# Mutating a minibinder against an ASCH domain protein

The target is an ASCH domain-containing protein from Actinomycetes, possibly one domain of a longer chain.

Target sequence: MASRPSHLATTPRSRDMPIYKQYYDLIANGSKTVEVRVAYSSMLRIKAGDRIRFTCRAESTLTQVKRVARYGTFDEMFDHESAAAINPTVTAEEQLRAIRDIFPAEKEALGVLAIEVAKVDAP

The starting design is a 67-residue minibinder: MDFFARLTPEQRDAFWALYRRASPDNREVIVRAYRFAAETLSPEELSQEVEEYQFILGPFLREEAAR

Co-folded model of the target and the binder:
């Protein structure tokens, strides 16, 4: 009795994500390759192979998701991810301090997602 | 802003909190995002979307504070 391989061909999803200019510019120039989000249900649907079009005002940069990693805390994320890949203009300590100043623990308790992206340059 | 009619008072407060702290370029990002969401989403979807906007990477980095 052979079990059927359960590899459902899924069409990669595409979504637009608005993002502030300072982070948009880093994605557009290729120096930021990891986007960080709290694990709201909408963010948990993002999978490798999906496309994300980051938008800033009238501009956009198309990317493809290479990897999605989930962590229990921002501290844990910075143990496993390059702070420079997330934001090359600030240190991990500076990023963590800003996060702690802004986000209450209940948001972090949802989980933290590191989404690695690569620009899609070809038409 | 005609899309404000679709927002609750709490959602309007959240919008202004982001807008007040944002650079001119980022204010346009906020306005476009809120307008689209308010015009296209149900109240439940809008509530979740507005929470996510507080976390569009910018709000937790000190660079958004004008200093």
């Amino acid at each position: 009795m052979a079990s059927r391989p359960s590899h459902l061909a899924t069409t990669p999803r595409s979504r637009d994500m608005p993002i502030y200019k300072q982070y948009y510019d880093l994605i557009a120039n290729g120096s930021k390759t990891v986007e960080v989000r709290v694990a709201y249900s909408s963010m948990l649907r993002i999978k490798a192979g999906d496309r994300i079009r980051f938008t800033c005002r009238a501009e956009s940069t198309l990317t493809q998701v290479k990897r999605v990693a989930r962590y229990g805390t921002f501290d844990e994320m910075f143990d496993h991810e390059s702070a420079a890949a997330i934001n090359p203009t600030v240190t991990a300590e500076e990023q963590l301090r800003a996060i702690r100043d802004i986000f209450p623990a209940e948001k972090e308790a949802l989980g933290v997602l590191a989404i690695e992206v690569a620009k899609v340059d070809a038409p | 802003m005609d899309f404000f009619a679709r927002l609750t008072p709490e959602q309007r407060d959240a919008f202004w909190a982001l807008y007040r702290r944002a650079s001119p370029d980022n204010r346009e990002v906020i306005v476009r995002a809120y307008r689209f969401a308010a015009e296209t989403l149900s109240p439940e979807e809008l509530s979740q979307e507005v929470e996510e906007y507080q976390f569009i990477l910018g709000p937790f980095l000190r660079e958004e504070a004008a200093r």

Binder helix 3 lies against target P18, Y20, K21, Q22 and R57, while helix 4 reaches target Y40, S41, S42, F103 and K107. All structures and binding effects here are computed predictions, not laboratory measurements.

Each candidate mutates the working design, the best binder so far, and is compared with it.

## F60I

Q: F60, in helix 4, grazes target A98. Is the F60I candidate expected to bind less well than the working design?

A: Yes, the predicted binding is weaker. The candidate has no reliable pose, which so faint an original contact does not explain.

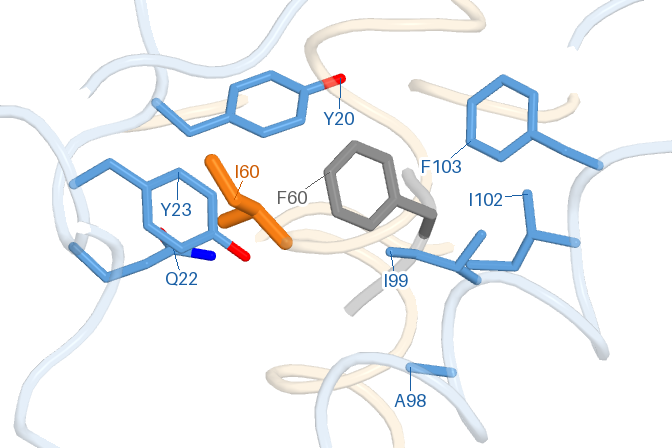
F60I, overlaid on the earlier pose near target Y20, Y23 and A98, with the old side chain gray, the new one orange and target residues blue. The close-ups each come from a single predicted structure, whose polar contacts are dashed; a bond that most other predictions lack is treated as absent in the text.

## P59A

Q: P59, in helix 4, brushes target I102. Is P59A predicted to be beneficial, detrimental or neutral?

A: Detrimental, and the binder's placement becomes uncertain. Proline restricts the backbone, so its shape may matter more than its contact.

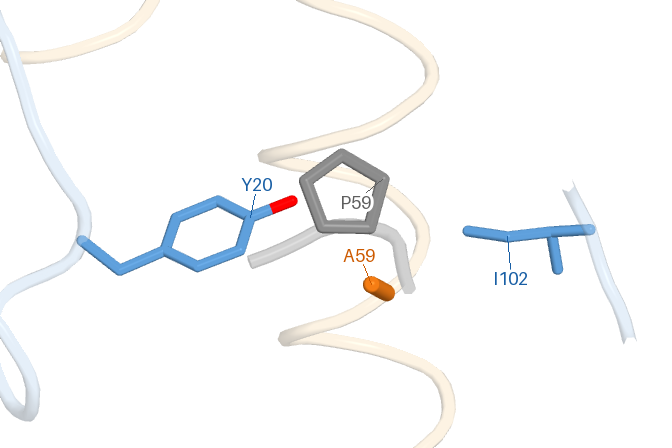
P59A beside target Y20 and I102.

## I30F

Q: I30, in helix 3, rests against target Y20. Does I30F leave predicted binding increased, decreased or unchanged?

A: Decreased, with no dependable pose. A phenyl ring may be too bulky beside the tyrosine.

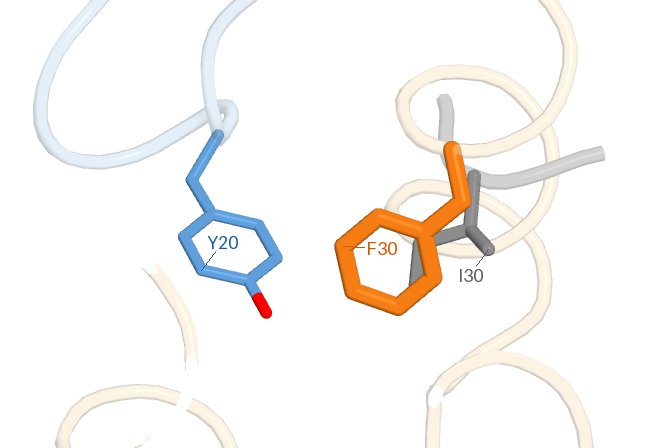
I30F beside target Y20.

## N26S

Q: N26, in helix 3, touches target Y20 and hydrogen-bonds to target Q22 and the K21 backbone. What word describes the modelled consequence of N26S?

A: Decline, and a large one. No convincing pose emerges; serine is probably too short to replace the amide's bonds.

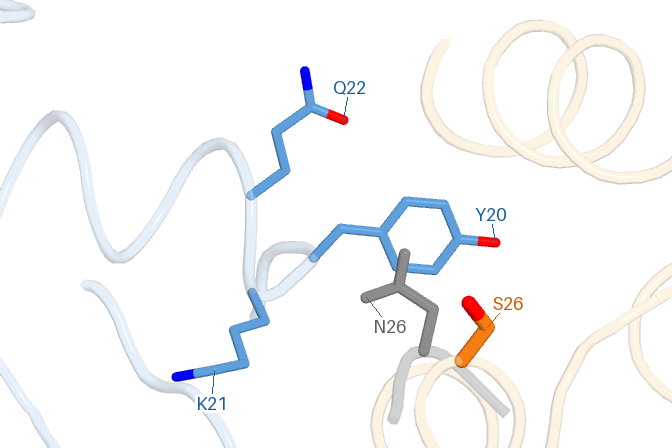
N26S with target Y20, K21 and Q22.

## E64A

Q: E64, in helix 4, only skims target Q22. Is E64A expected to let the binder engage more strongly?

A: No, about as strongly. Alanine makes no lasting contact, while the binder's F60 backbone gains a hydrogen bond to target Y23. The glutamate seems dispensable, but the mutation is not kept.

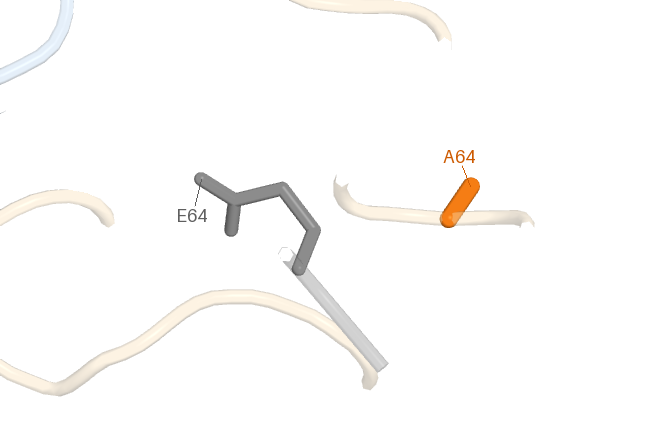
E64A, with the old binder overlaid on the new pose and no target residue close enough to draw.

## N26D

Q: N26D puts a carboxylate in place of the amide that bonds to target K21 and Q22. Is this candidate expected to bind less well?

A: Yes, the predicted binding is much weaker, without a trustworthy pose. Aspartate matches asparagine in size but adds charge and cannot donate a hydrogen bond, suggesting that shape alone is insufficient.

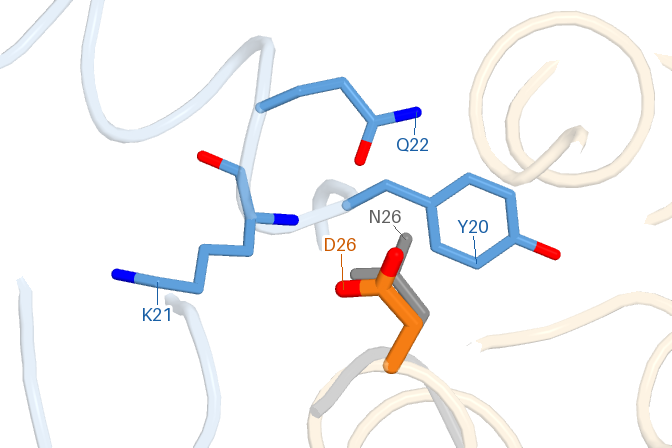
N26D, overlaid on the earlier pose by target Y20, K21 and Q22.

## Y34F+F36W

Q: Neither Y34 nor F36, both in helix 3, touches the target consistently. Which predicted label fits Y34F+F36W: beneficial, detrimental or neutral?

A: Highly beneficial, and this becomes the working design. F34 stays off the interface, while W36 lies against target D16 and P18. Binder R32, Q48 and E52 also gain contacts with target A58, S42 and R37, respectively. The larger indole plausibly extends the interface, though the two mutations' contributions cannot be separated.

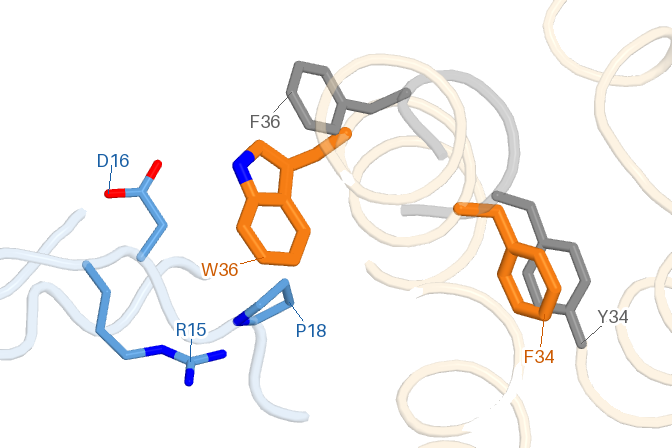
Y34F+F36W, with target R15, D16 and P18.

## Q48E

Q: Q48, in helix 4, touches target Y40 and hydrogen-bonds to target S41 and S42. Is modelled binding increased, decreased or unchanged by Q48E?

A: Essentially unchanged, so Q48 stays. Glutamate keeps the same contacts, probably because serine hydroxyls and a backbone NH can donate to either side chain.

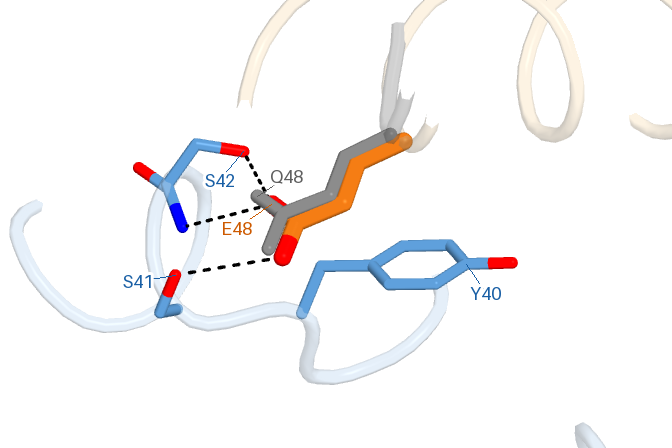
Q48E with target Y40, S41 and S42.

## P59A

Q: The backbone of P59 now hydrogen-bonds to target Y23. What is predicted for P59A in this setting?

A: Decline, a steep one, with no reliable pose. Alanine retains the backbone carbonyl, so proline may serve to position this stretch of helix 4.

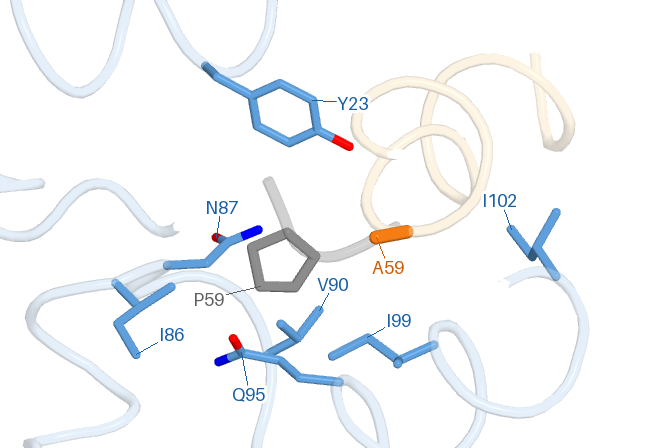
P59A, overlaid on the earlier pose near target Y23, I99 and I102.

## R32Y

Q: R32, in helix 3, lies along target R57 and A58. Is R32Y expected to strengthen engagement?

A: No, far weaker engagement is expected. Tyrosine leaves those residues for target P18. A rigid ring may be unable to follow the loop as arginine's flexible chain does.

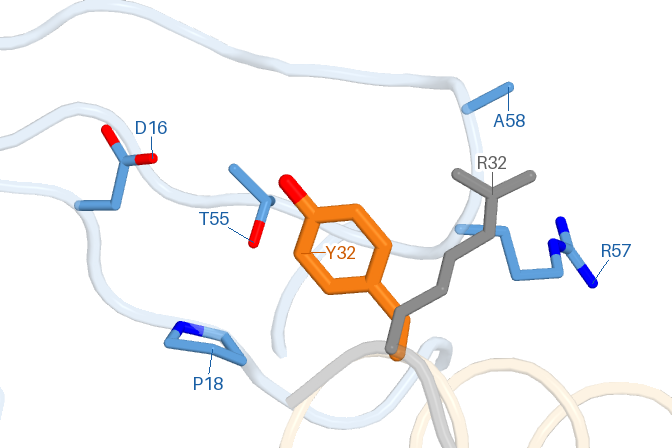
R32Y near target P18, R57 and A58.

## L57Q

Q: Binder L57, in helix 4, nestles against target V36, R37, F74 and F103. Is the L57Q candidate expected to bind less well?

A: No, it is predicted to bind better, and the working design adopts it. Glutamine hydrogen-bonds to the backbones of target P18 and Y20 and touches target I19, Y20 and Y23, while its own backbone bonds to Y23. Its amide probably satisfies exposed backbone groups, which leucine cannot do.

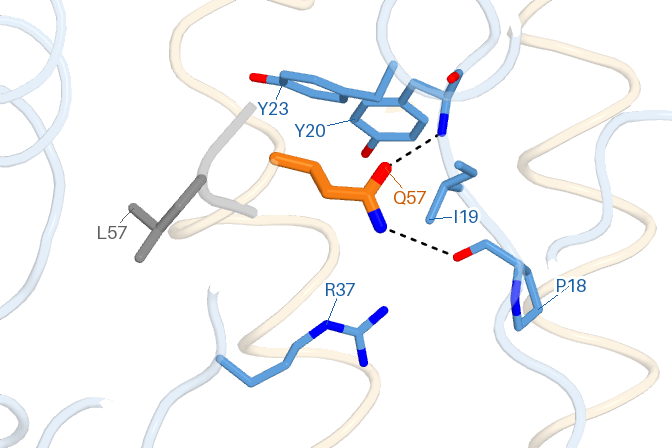
L57Q near target P18, I19, Y20 and Y23, with the old binder overlaid on the new pose.

## R32A+Q57L

Q: Binder R32 contacts target R57 and A58, and binder Q57 bonds to the target's P18 and Y20 backbones. Is R32A+Q57L computed to be beneficial, detrimental or neutral?

A: Strongly detrimental. A32 loses touch with the target, L57 moves to target V36, I86 and I99, and binder Y53 loses its backbone bond to target Y20. Undoing L57Q probably hurts, but the share due to R32A is unknown.

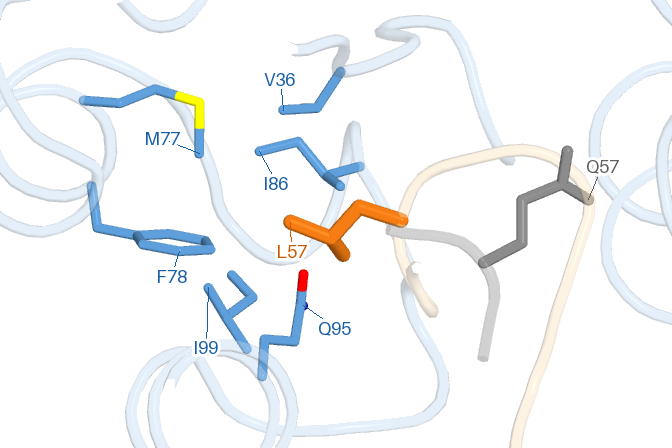
Q57L near target V36, I86 and I99, with the old binder overlaid on the new pose.

## F60I

Q: F60 now touches target Y23 and V90, and its backbone bonds to target Q22. Does F60I leave predicted binding increased, decreased or unchanged here?

A: Increased, and it joins the working design. I60 settles against target Y20, Q22 and Y23. Binder I56 gains contact with target V36, and binder R62 forms a salt bridge with target D101. The same mutation hurt the starting design, so the fit of this smaller side chain seems to depend on the mutations adopted since, perhaps nearby Q57.

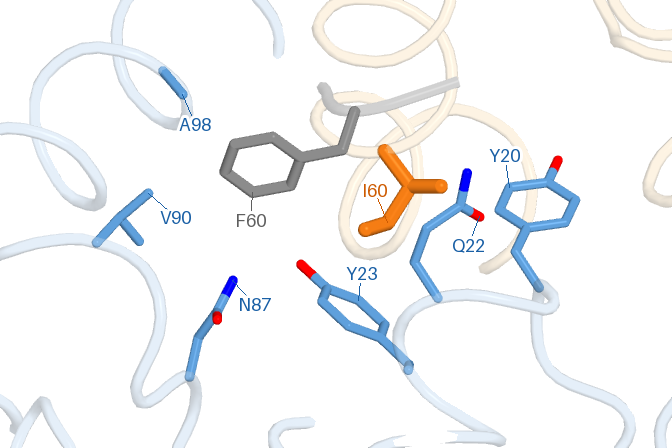
F60I with target Y20, Q22, Y23 and V90.

## I30A+E51A

Q: I30 touches target Y20, while E51, in helix 4, hydrogen-bonds to target Y40 and forms a salt bridge with target K107. What word sums up the prediction for I30A+E51A?

A: Decline, a severe one, leaving the pose unresolved. The alanines remove hydrophobic bulk from one helix and a charged anchor from the other; either loss or both could be responsible.

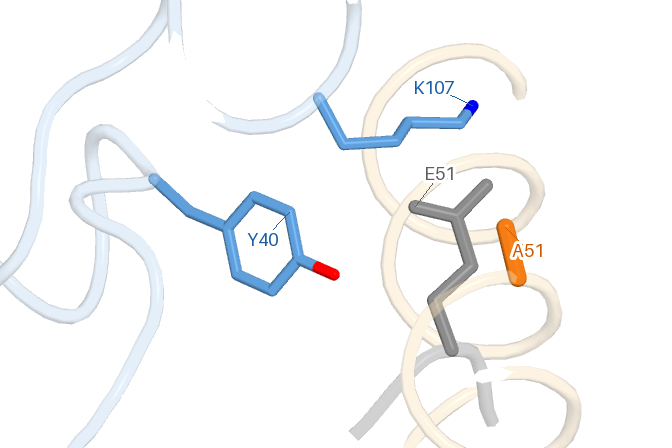
E51A with target Y40 and K107.

## N26K

Q: N26 still touches target Y20 and bonds to target K21 and Q22. Is N26K expected to let the binder engage more strongly?

A: No, far less strongly, and no credible pose is found. Lysine is long, charged and unable to accept a hydrogen bond, so it likely cannot mimic the compact amide.

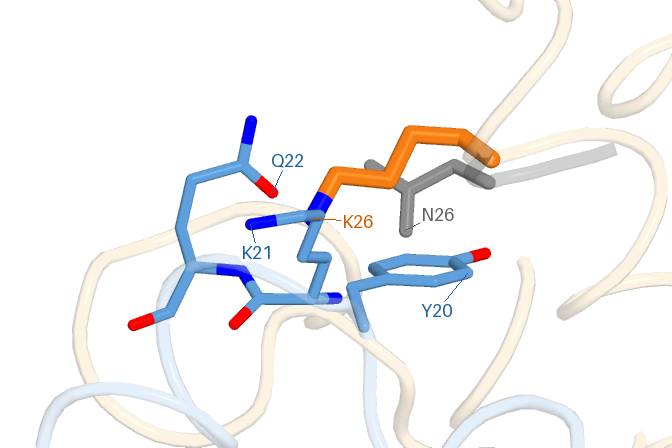
N26K, overlaid on the earlier pose by target Y20, K21 and Q22.

## W36Y

Q: W36 covers target D16 and P18. Is the W36Y candidate expected to bind less well?

A: Yes, the predicted binding is much weaker. Tyrosine reaches only target D16. Binder Y53 picks up target P18 and binder R32 bonds to the target R57 backbone, but R32 loses target A58 and binder Q57 loses its bond to P18. Tryptophan's broader face seems to cover this strand better than tyrosine or the original phenylalanine.

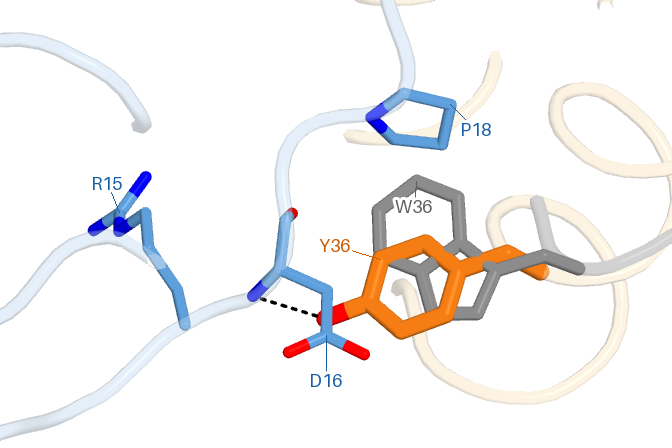
W36Y beside target R15, D16 and P18.

## I56V

Q: I56, in helix 4, sits among target V36, V38, F74 and F103. Is the predicted label for I56V beneficial, detrimental or neutral?

A: Detrimental. Valine retains only target F103; being a carbon smaller, it probably underfills this hydrophobic pocket.

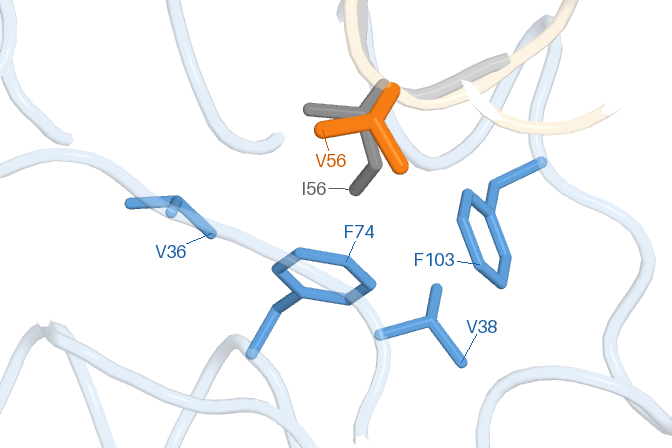
I56V among target V36, V38, F74 and F103.

## N26D+P59W

Q: N26 bonds to target K21 and Q22, and P59 now rests on target A98 and I102. Is modelled binding increased, decreased or unchanged by N26D+P59W?

A: Greatly decreased, and the pose shifts. D26 keeps target Y20 and K21 but loses Q22. W59 touches target V36 and I99 and bonds to the target Q95 backbone. Binder V29 and Q48 gain contacts, while binder R32 loses target R57 and A58, and W36 loses target D16. N26D alone was harmful earlier, so the effect of P59W remains uncertain.

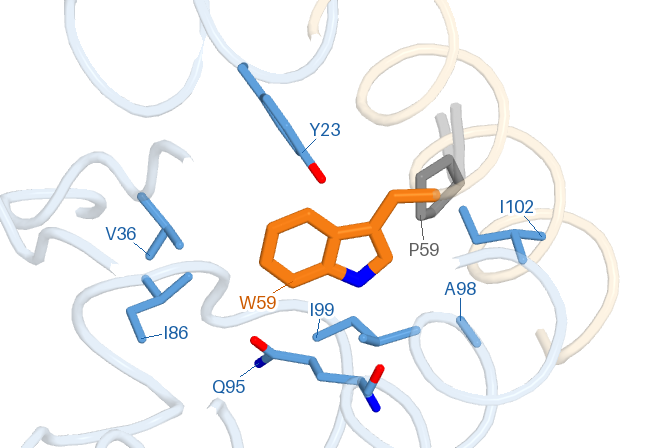
P59W near target V36, Q95, A98, I99 and I102.

## The final design

The best design overall carries Y34F+F36W+L57Q+F60I. It is predicted to bind far better than the start, with a confidently modelled interface.

Final sequence: MDFFARLTPEQRDAFWALYRRASPDNREVIVRAFRWAAETLSPEELSQEVEEYQFIQGPILREEAAR

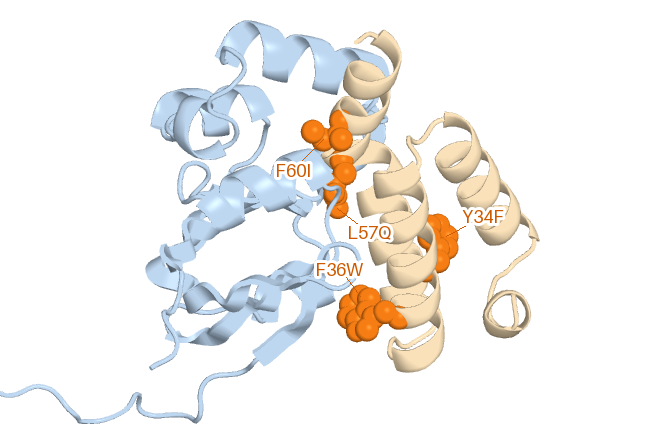
The final complex, with the target pale blue, the binder pale orange and side chains differing from the start as orange spheres.

## What this target wants

On helix 3, the predictions favor asparagine at 26 for target K21 and Q22, isoleucine at 30 against target Y20, arginine at 32 along target R57 and A58, and tryptophan at 36 over target D16 and P18.

On helix 4, they favor isoleucine at 56 to fill the hydrophobic pocket, glutamine at 57 for the target's P18 and Y20 backbones, and proline at 59. Isoleucine at 60 is favored only with the other adopted mutations present. Position 48 accepts glutamine or glutamate, and E64 appears dispensable. Salt bridges from binder D25, E51 and R62 to target R57, K107 and D101 also appear in the model, though none is tested alone.

The predictions argue against serine or a charge at 26, the aromatics tried at 30 and 32, a smaller ring at 36, a shorter side chain at 56, leucine at 57 and alanine at 59.